# A nanobody against a DUF2147 domain-containing protein

An arginine on a β-strand, beside a patch of valine and alanines, marks this site on a DUF2147 domain-containing protein from Rhodobacterales.

Target sequence: MKPRAHSWAYAAFLICGVLYGGSAEAQAQSLAEALAGDWVGTGTLANGYEAVPQTGRCRVEIAQGEDKAVLDITGTCAIPSGRSRFALRAVLDGDNRVRAAARANGVEGTTQYAGTVTRTGLDIVSRAPIILDDAQFQSRFVIKLPAKNAFRMLHWLQPADAASARQTLAMDFQRKQGMP

Starting nanobody: QVQLVESGGGSVQAGGSLRLSCAASGRTISAYDMAWFRQAPGKERENVAVISSSGGSTYYAESVKGRFTISRDNAKNTVYLQMNSLKPEDTAVYYCAAVLLSGGGPVKPSEVAYWGQGTQVTVSS

Folding the sequences together gives this model.
Amino acid sequence: MKPRAHSWAYAAFLICGVLYGGSAEAQAQSLAEALAGDWVGTGTLANGYEAVPQTGRCRVEIAQGEDKAVLDITGTCAIPSGRSRFALRAVLDGDNRVRAAARANGVEGTTQYAGTVTRTGLDIVSRAPIILDDAQFQSRFVIKLPAKNAFRMLHWLQPADAASARQTLAMDFQRKQGMP
Amino acid sequence: QVQLVESGGGSVQAGGSLRLSCAASGRTISAYDMAWFRQAPGKERENVAVISSSGGSTYYAESVKGRFTISRDNAKNTVYLQMNSLKPEDTAVYYCAAVLLSGGGPVKPSEVAYWGQGTQVTVSS
């Protein structure tokens, strides 16, 4: 006894992958809207795979483009041993996918990333080895958004010839006071 | 995904002009910096022009500066390369490219997100 109503409900739920494709776009847009603004972060930063992480501070500005699927992140971070600047542009590409490109001090050229996005974060990995300090690495970049006014940014480097990744950035961000 | 299709290539005598077009589909090009590359036989693919996503800034290789003009029409999802005062050395396959973050200067092939299929330009003396 398999009623047609069950088949239609199951078919509607499977076709909801198309409707959920629209929901996936809303989730990606929700992340972009939640991240837009000016942020101050504190945490740890290592300026290389072999560097010891230091306590530091970052300021980031996140802007949503005319295309609501585009996110521009620019930032500066300071630790006792120096300052760094970075820029990242991400295209939130539907079906929970993201492509991004980034430039940063000490890294040759522009790094290309791909990965996944949800309403609560993104997780992207470099598509080709990056060159830093005359060595090659895979780079992984993660944003976690547990609340509307707070997010966490993480980064790892993994050498092409080594087994383990090292966390090179772990920053907790809050919106700047008096900013929208 | 972005698909890029070039047109407007062909043969022309030295001193002539050609206008290349690159029609994009799949996503609006407003999200991308756009670039033209060329590859002559036996040579590496080289970036000849870049235009920012807003159209507010451009880059040209020295070999084409003053002769080539890149432009974009985001409403038509199209990028153009106007090529004037063509020389035999300009003979190459020309490729349209979409770039997420160009950095304001020349783009390496490894930094390109999406490539077109190319169009042949032949300049005879």
């Amino acid at each position: 006894m398999k009623p047609r109503a069950h088949s239609w409900a199951y078919a509607a739920f499977l076709i909801c992958g198309v409707l959920y494709g629209g929901s996936a776009e809303a989730q990606a847009q929700s992340l972009a809207e939640a991240l837009a603004g000016d942020w101050v972060g504190t945490g740890t930063l290592a300026n290389g795979y072999e560097a010891v992480p230091q306590t530091g501070r970052c300021r980031v500005e996140i802007a949503q483009g005319e295309d609501k699927a585009v996110l521009d992140i620019t930032g500066t971070c300071a630790i006792p041993s120096g300052r760094s600047r970075f820029a990242l542009r991400a295209v939130l590409d539907g079906d929970n996918r993201v492509r991004a490109a980034a430039r940063a001090n000490g890294v040759e050229g522009t790094t290309q990333y791909a990965g996944t996005v949800t309403r609560t974060g993104l997780d992207i990995v470099s598509r080709a080895p990056i060159i830093l300090d005359d060595a090659q690495f895979q780079s992984r970049f993660v944003i976690k958004l547990p609340a509307k006014n707070a997010f966490r940014m993480l980064h790892w480097l993994q050498p092409a010839d080594a087994a383990s990744a090292r966390q090179t950035l772990a920053m907790d961000f809050q919106r700047k006071q008096g900013m929208p | 995904q972005v698909q890029l299709v070039e047109s407007g290539g062909g043969s022309v005598q030295a001193g002539g002009s050609l206008r290349l077009s690159c029609a994009a589909s799949g996503r609006t090009i407003s999200a991308y910096d756009m670039a033209w590359f060329r590859q002559a036989p036996g040579k590496e693919r080289e970036n000849v022009a870049v235009i920012s996503s807003s159209g507010g800034s451009t880059y040209y290789a020295e070999s084409v500066k003053g002769r080539f003009t890149i432009s974009r029409d985001n409403a038509k999802n199209t990028v153009y390369l106007q090529m004037n005062s063509l020389k035999p050395e300009d003979t190459a396959v020309y490729y349209c490219a979409a770039v997420l973050l160009s950095g304001g200067g020349p783009v390496k092939p490894s930094e390109v997100a999406y490539w077109g299929q190319g169009t042949q330009v032949t300049v005879s003396s």

Nothing here is measured in a lab: structures and outcomes are all computed predictions. Numbering is sequential along each chain, and mutations are always in the binder. Each variant is made from the incumbent, the best design so far.

That arginine is target R99, initially contacted by binder L100 and Y114 in CDR3.

## CDR1 and CDR2

The first variant combines R27S and A31T in CDR1. R27 forms salt bridges with target D67 and D93 and rests against V91, while A31 grazes target V70, R89 and V91. Set against the incumbent, this variant is predicted to be a far weaker binder. It has no reliable pose. Losing the salt bridges is a plausible cause, though the bulkier threonine may contribute.

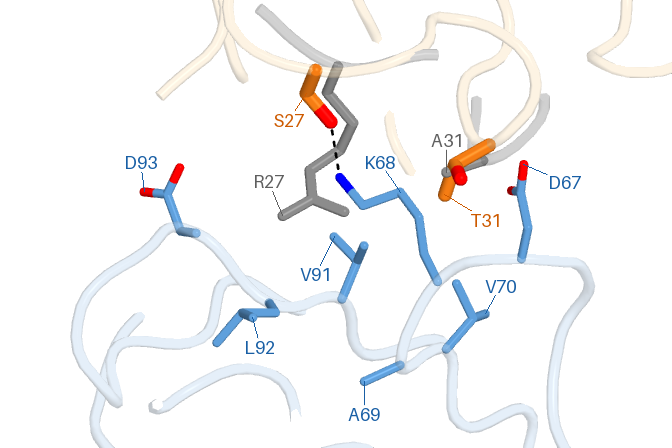
R27S and A31T near target D67, V70, V91 and D93, with old side chains gray, new ones orange and target residues blue. Throughout, dashed lines are the polar contacts of just the one model drawn; the description keeps to bonds found in a majority of the models.

D33G in CDR1 comes with S53K in CDR2. D33 makes a salt bridge with target R89, which S53 only brushes. Given these mutations, expected binding is greatly diminished, and the pose is uncertain. Removing an acid and adding a base beside an arginine probably turns attraction into repulsion.

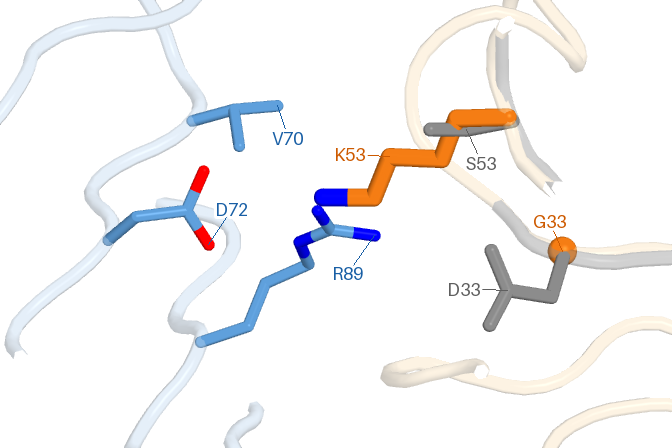
D33G and S53K, overlaid on the earlier pose, near target V70, D72 and R89.

## The far end of CDR3

E111D shortens a glutamate that lies against target T110 and hydrogen-bonds to its backbone. Predicted affinity falls relative to the incumbent. The aspartate only skims target T110 and Q112. Since the charge is unchanged, reach appears to matter here.

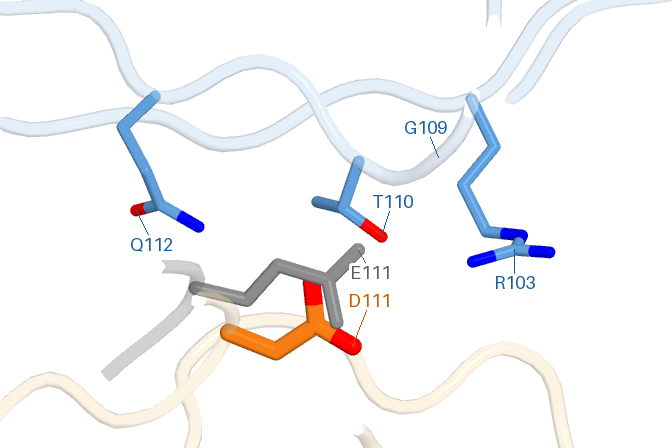
E111D beside target R103, T110 and Q112.

Y114D replaces a tyrosine that hydrogen-bonds to target R99. This variant's modelled binding is stronger than the incumbent's, and Y114D is carried forward. D114 forms a salt bridge with R99, suggesting that this arginine prefers an opposite charge to a neutral partner.

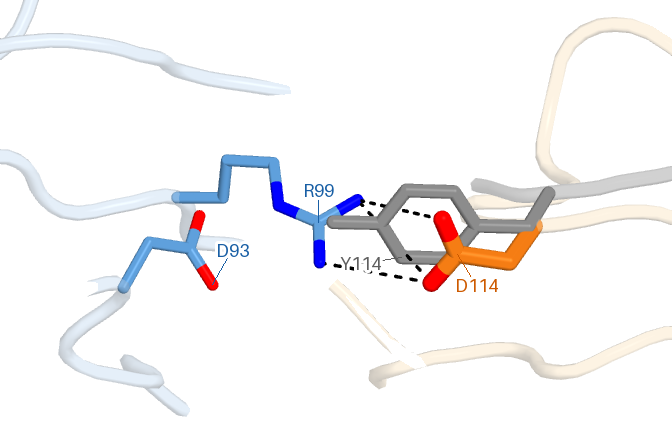
Y114D with target D93 and R99.

V112M lengthens a residue with no lasting target contact. Checked in silico, it looks like a downgrade. The methionine finds no steady partner either, so the contacts do not explain the loss.

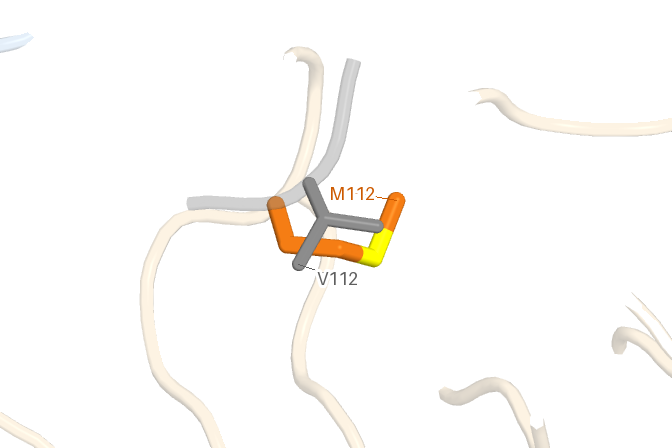
V112M, with no target residue close enough to draw.

## Around target V91 and R99

L100E and D114E both alter CDR3. L100 nestles against target V91, R99, A100 and A101, and D114 pairs with R99. On the prediction, I'd call this variant a heavy loser for binding. No dependable pose emerges. Burying a carboxylate in a nonpolar patch seems costlier than lengthening an acid, but this variant cannot separate the two.

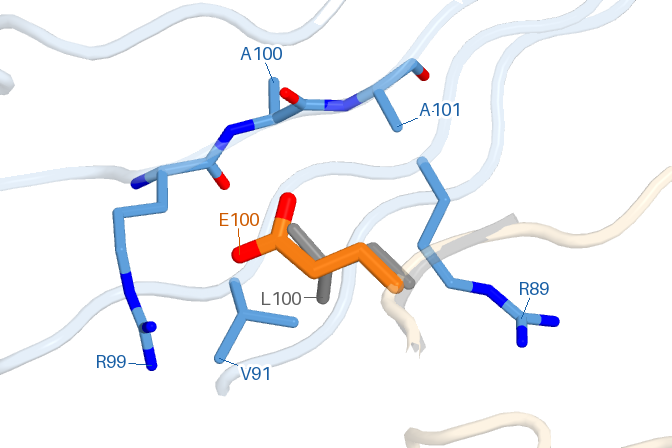
L100E, overlaid on the earlier pose, among target V91, R99, A100 and A101.

R27K and D114S change two charged residues. In the incumbent, R27 pairs with target D67 and leans on V91, while D114 pairs with target R99. The variant is predicted to be a much weaker binder. K27 bridges to target D93 instead, S114 has no stable contact, and binder A31 loses a backbone hydrogen bond to target R89. Disruption at either position could account for the drop.

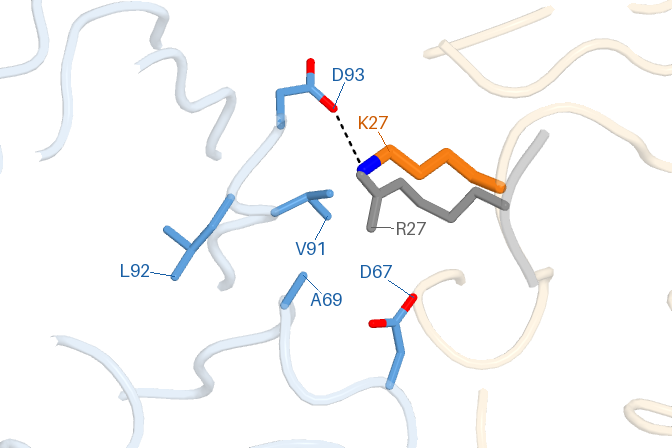
R27K near target D67, V91 and D93.

## CDR3 and the strands around target Q112

S102R and A113W enlarge two CDR3 residues. S102 lightly touches target R103 and T110, and A113 makes a backbone hydrogen bond to target R99. Given the pair, expected binding is improved, and both mutations join the incumbent.

W113 spreads across target R99, Q112, Y113, A114 and R127 and hydrogen-bonds to Q112. R102 makes a backbone hydrogen bond to target R103. Binder L101 and E111 gain contacts with target T110, while binder L100 leaves target V91. The broad indole ring, well suited to lying against arginines, is a likely contributor, although neither mutation is tested alone.

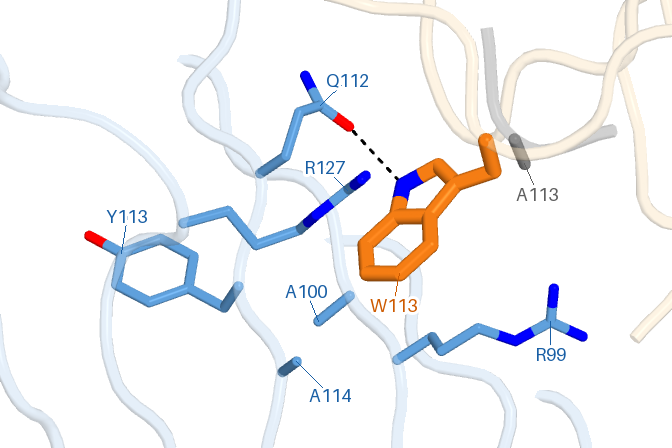
A113W among target R99, Q112, Y113, A114 and R127.

S53W is paired with W113L. S53 has only glancing contact with target R89, whereas W113 covers the patch between target R99 and R127. Predicted affinity falls sharply, leaving no trustworthy pose. Leucine may be too small for the patch, or the new tryptophan may crowd R89.

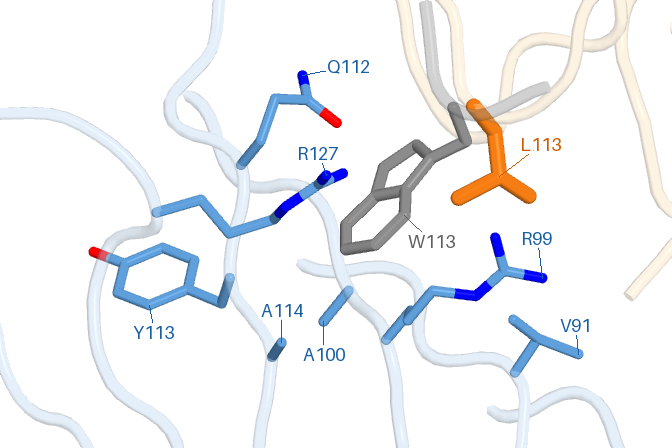
W113L with target V91, R99, Q112, Y113 and R127.

Next, W113L accompanies G103F, changing that same tryptophan and a CDR3 glycine that just reaches target T110. Modelled binding is far weaker than the incumbent's, and the binder cannot be placed reliably. The shared W113L is a suspect, but replacing glycine could also restrict the loop's shape.

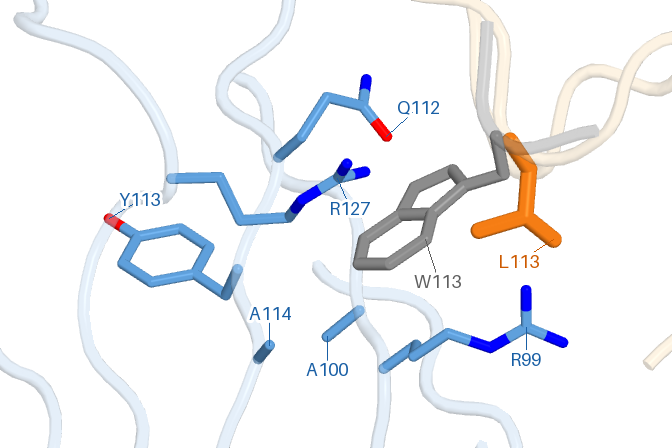
W113L beside target R99, Q112, A114 and R127.

D33S and V112D alter residues at the margins: D33 now only grazes target R89, and V112 grazes target R127. In silico, this looks like a major downgrade, with no settled pose. Such light contacts do not explain it, and either residue might instead support the shape of the binder's loops.

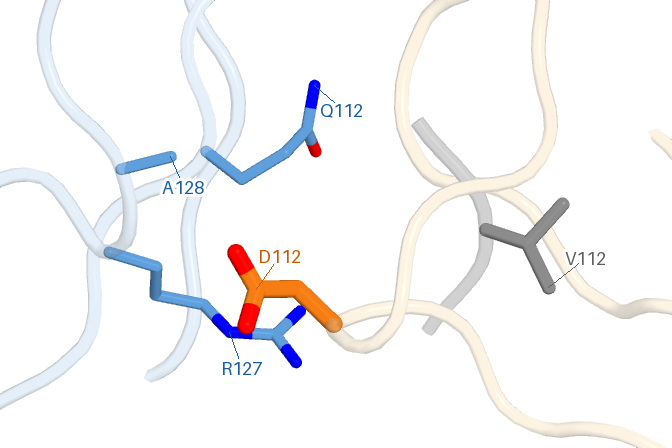
V112D, overlaid on the earlier pose, near target Q112, R127 and A128.

## The CDR3 leucines

L101F puts a ring in place of a leucine that lies along target A101, A102, R103 and T110. I'd call it neutral for predicted binding, and the incumbent keeps L101. F101 leaves target T110, reaches A87, L88 and R89, and makes a backbone hydrogen bond to R103. Binder L100 gains contacts with target V91 and Q112. However, binder R102 and E111 lose hydrogen bonds, and binder K108 loses its salt bridge to target E108. The gains and losses seem to cancel.

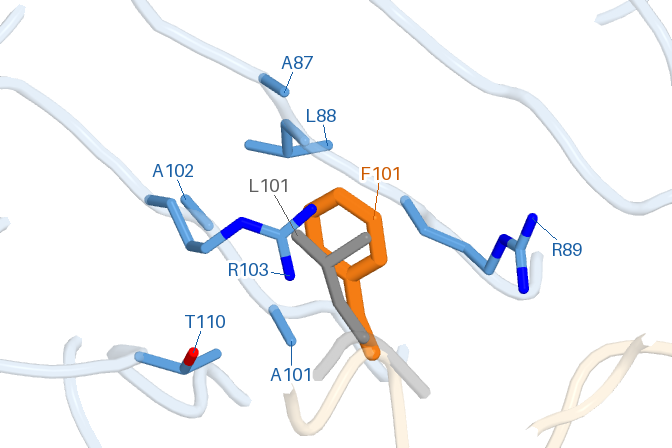
L101F with target A87, L88, R89, A101 and R103.

L100E, now on its own, changes the leucine resting on target R99 and A100. Set against the incumbent, the variant is a far weaker binder in the prediction, and its pose is unresolved. Despite the nearby arginines, this spot seems to need nonpolar packing, probably because a buried glutamate must give up its surrounding water.

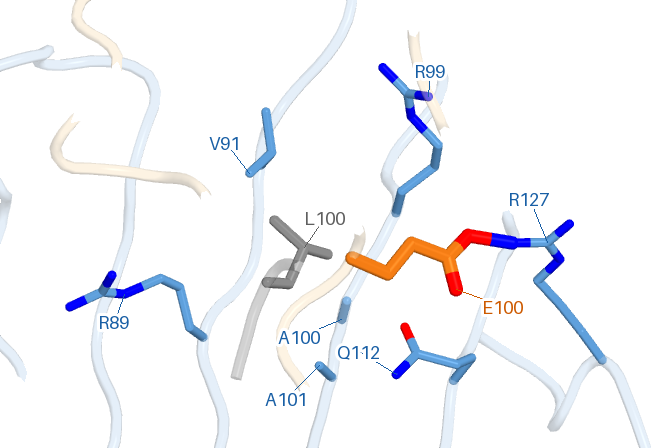
L100E amid target R89, V91, R99 and A100.

## CDR3 between target R127 and R103

G105T is combined with V112M. G105 has no persistent target contact, and V112 just brushes target R127. Given both mutations, expected binding is greatly improved, and both are carried forward.

T105 still has no steady partner, while M112 makes a backbone hydrogen bond to target R127. Binder Y32 and L100 settle onto target V91, and binder Q1 gains a backbone hydrogen bond to target D93. Binder R27, R102 and K108 lose their respective contacts with target V91, R103 and E108. This pattern suggests a shift in how the loops sit. V112M alone is unfavorable in the earlier background, so the gain may come from G105T, from the pair, or from methionine now having W113 beside it.

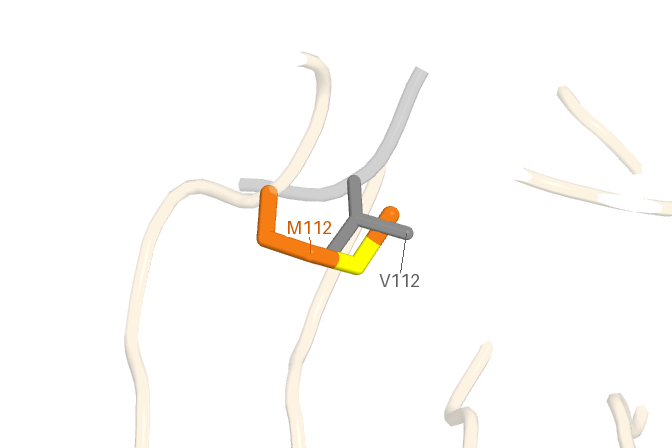
V112M, with no target residue near enough to be shown.

W113L alone replaces the tryptophan spanning target R99, Q112, Y113, A114 and R127. Computed affinity falls steeply relative to the incumbent. L113 contacts only R99, through packing and a backbone hydrogen bond. Binder T28 also comes away from target D67, and binder L100 from target R99. This isolates the tryptophan's value, which probably lies in its wide surface and its hydrogen bond to Q112.

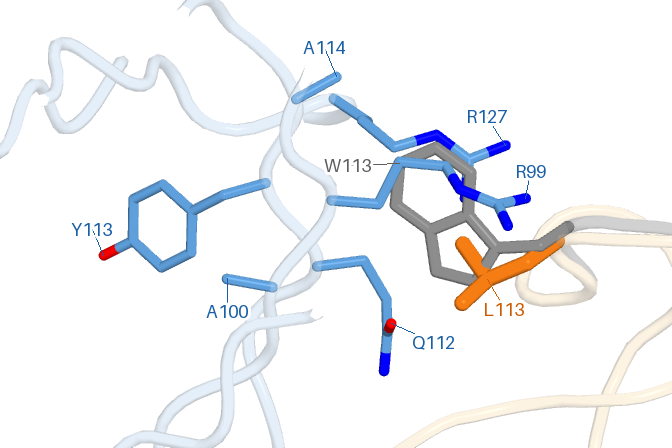
W113L among target R99, Q112, Y113, A114 and R127.

L100A and W113D change that tryptophan together with the leucine that now sits against target R89, V91, R99 and A100 and makes a backbone hydrogen bond to Q112. Modelled binding is much weaker than the incumbent's, with no credible pose. Stripping nonpolar surface from both positions is the likely cause, though the cost of L100A itself is unknown.

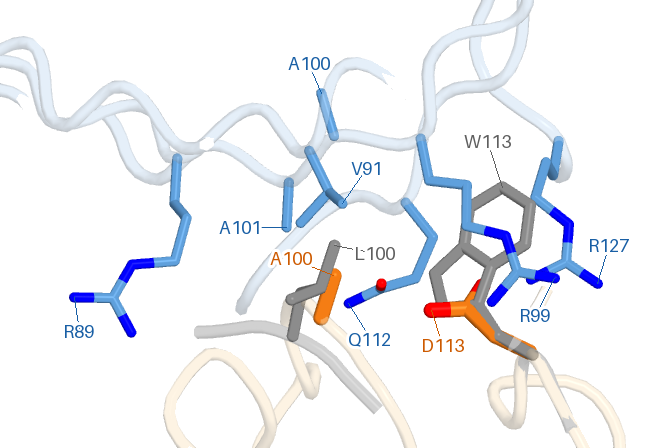
L100A and W113D, overlaid on the earlier pose, near target V91, R99, Q112 and R127.

L101K comes with D114L. L101 lines target A101, A102, R103 and T110, with backbone hydrogen bonds to the last two, and D114 pairs with target R99. Checked in silico, the variant looks like a severe downgrade, and its placement is uncertain. Lysine may be repelled by R103, and leucine cannot keep the salt bridge, so either could be responsible.

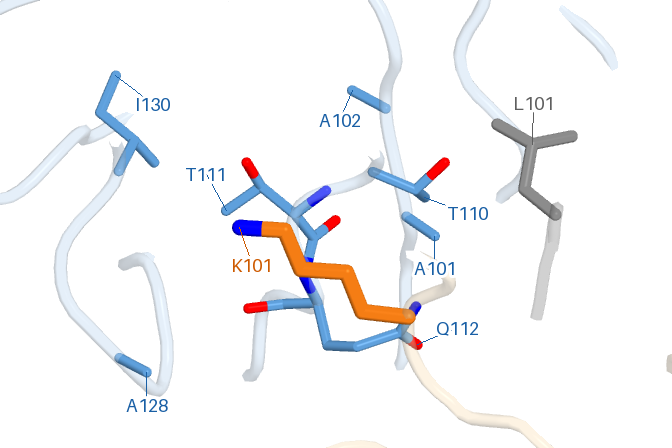
L101K, overlaid on the earlier pose, near target A101, A102, T110 and Q112.

## The whole interface

The best design carries S102R, G105T, V112M, A113W and Y114D, all in CDR3. It is predicted to bind far better than the start, with a confidently modelled interface.

Final sequence: QVQLVESGGGSVQAGGSLRLSCAASGRTISAYDMAWFRQAPGKERENVAVISSSGGSTYYAESVKGRFTISRDNAKNTVYLQMNSLKPEDTAVYYCAAVLLRGGTPVKPSEMWDWGQGTQVTVSS

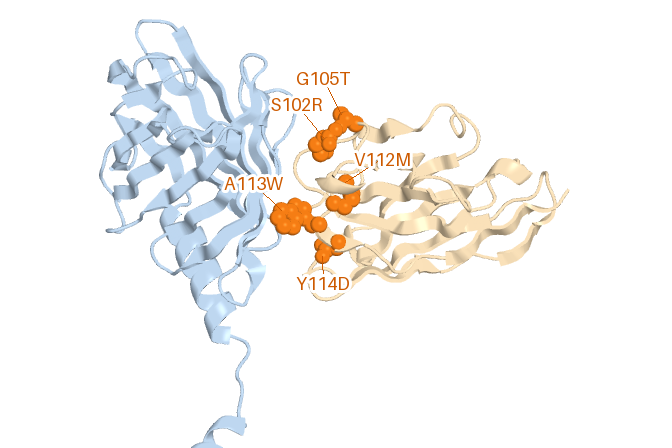
The final complex, with the target pale blue, the binder pale orange and side chains that differ from the start as orange spheres.

The predictions favor a binder that surrounds target R99 with nonpolar packing and a matching charge. The best evidence supports leucine at binder position 100, tryptophan at 113 and aspartate at 114. Position 101 accepts leucine or phenylalanine, and glutamate is preferred to aspartate at 111. T105 and M112 are favored as a pair. R27, facing target D67 and D93, and D33, near target R89, seem worth keeping, though their evidence comes only from double mutations.

The predictions argue against glutamate at 100 and against shrinking W113. Less directly, they also disfavor lysine at binder positions 53 and 101, near the target's arginines, and removing the acid at 114.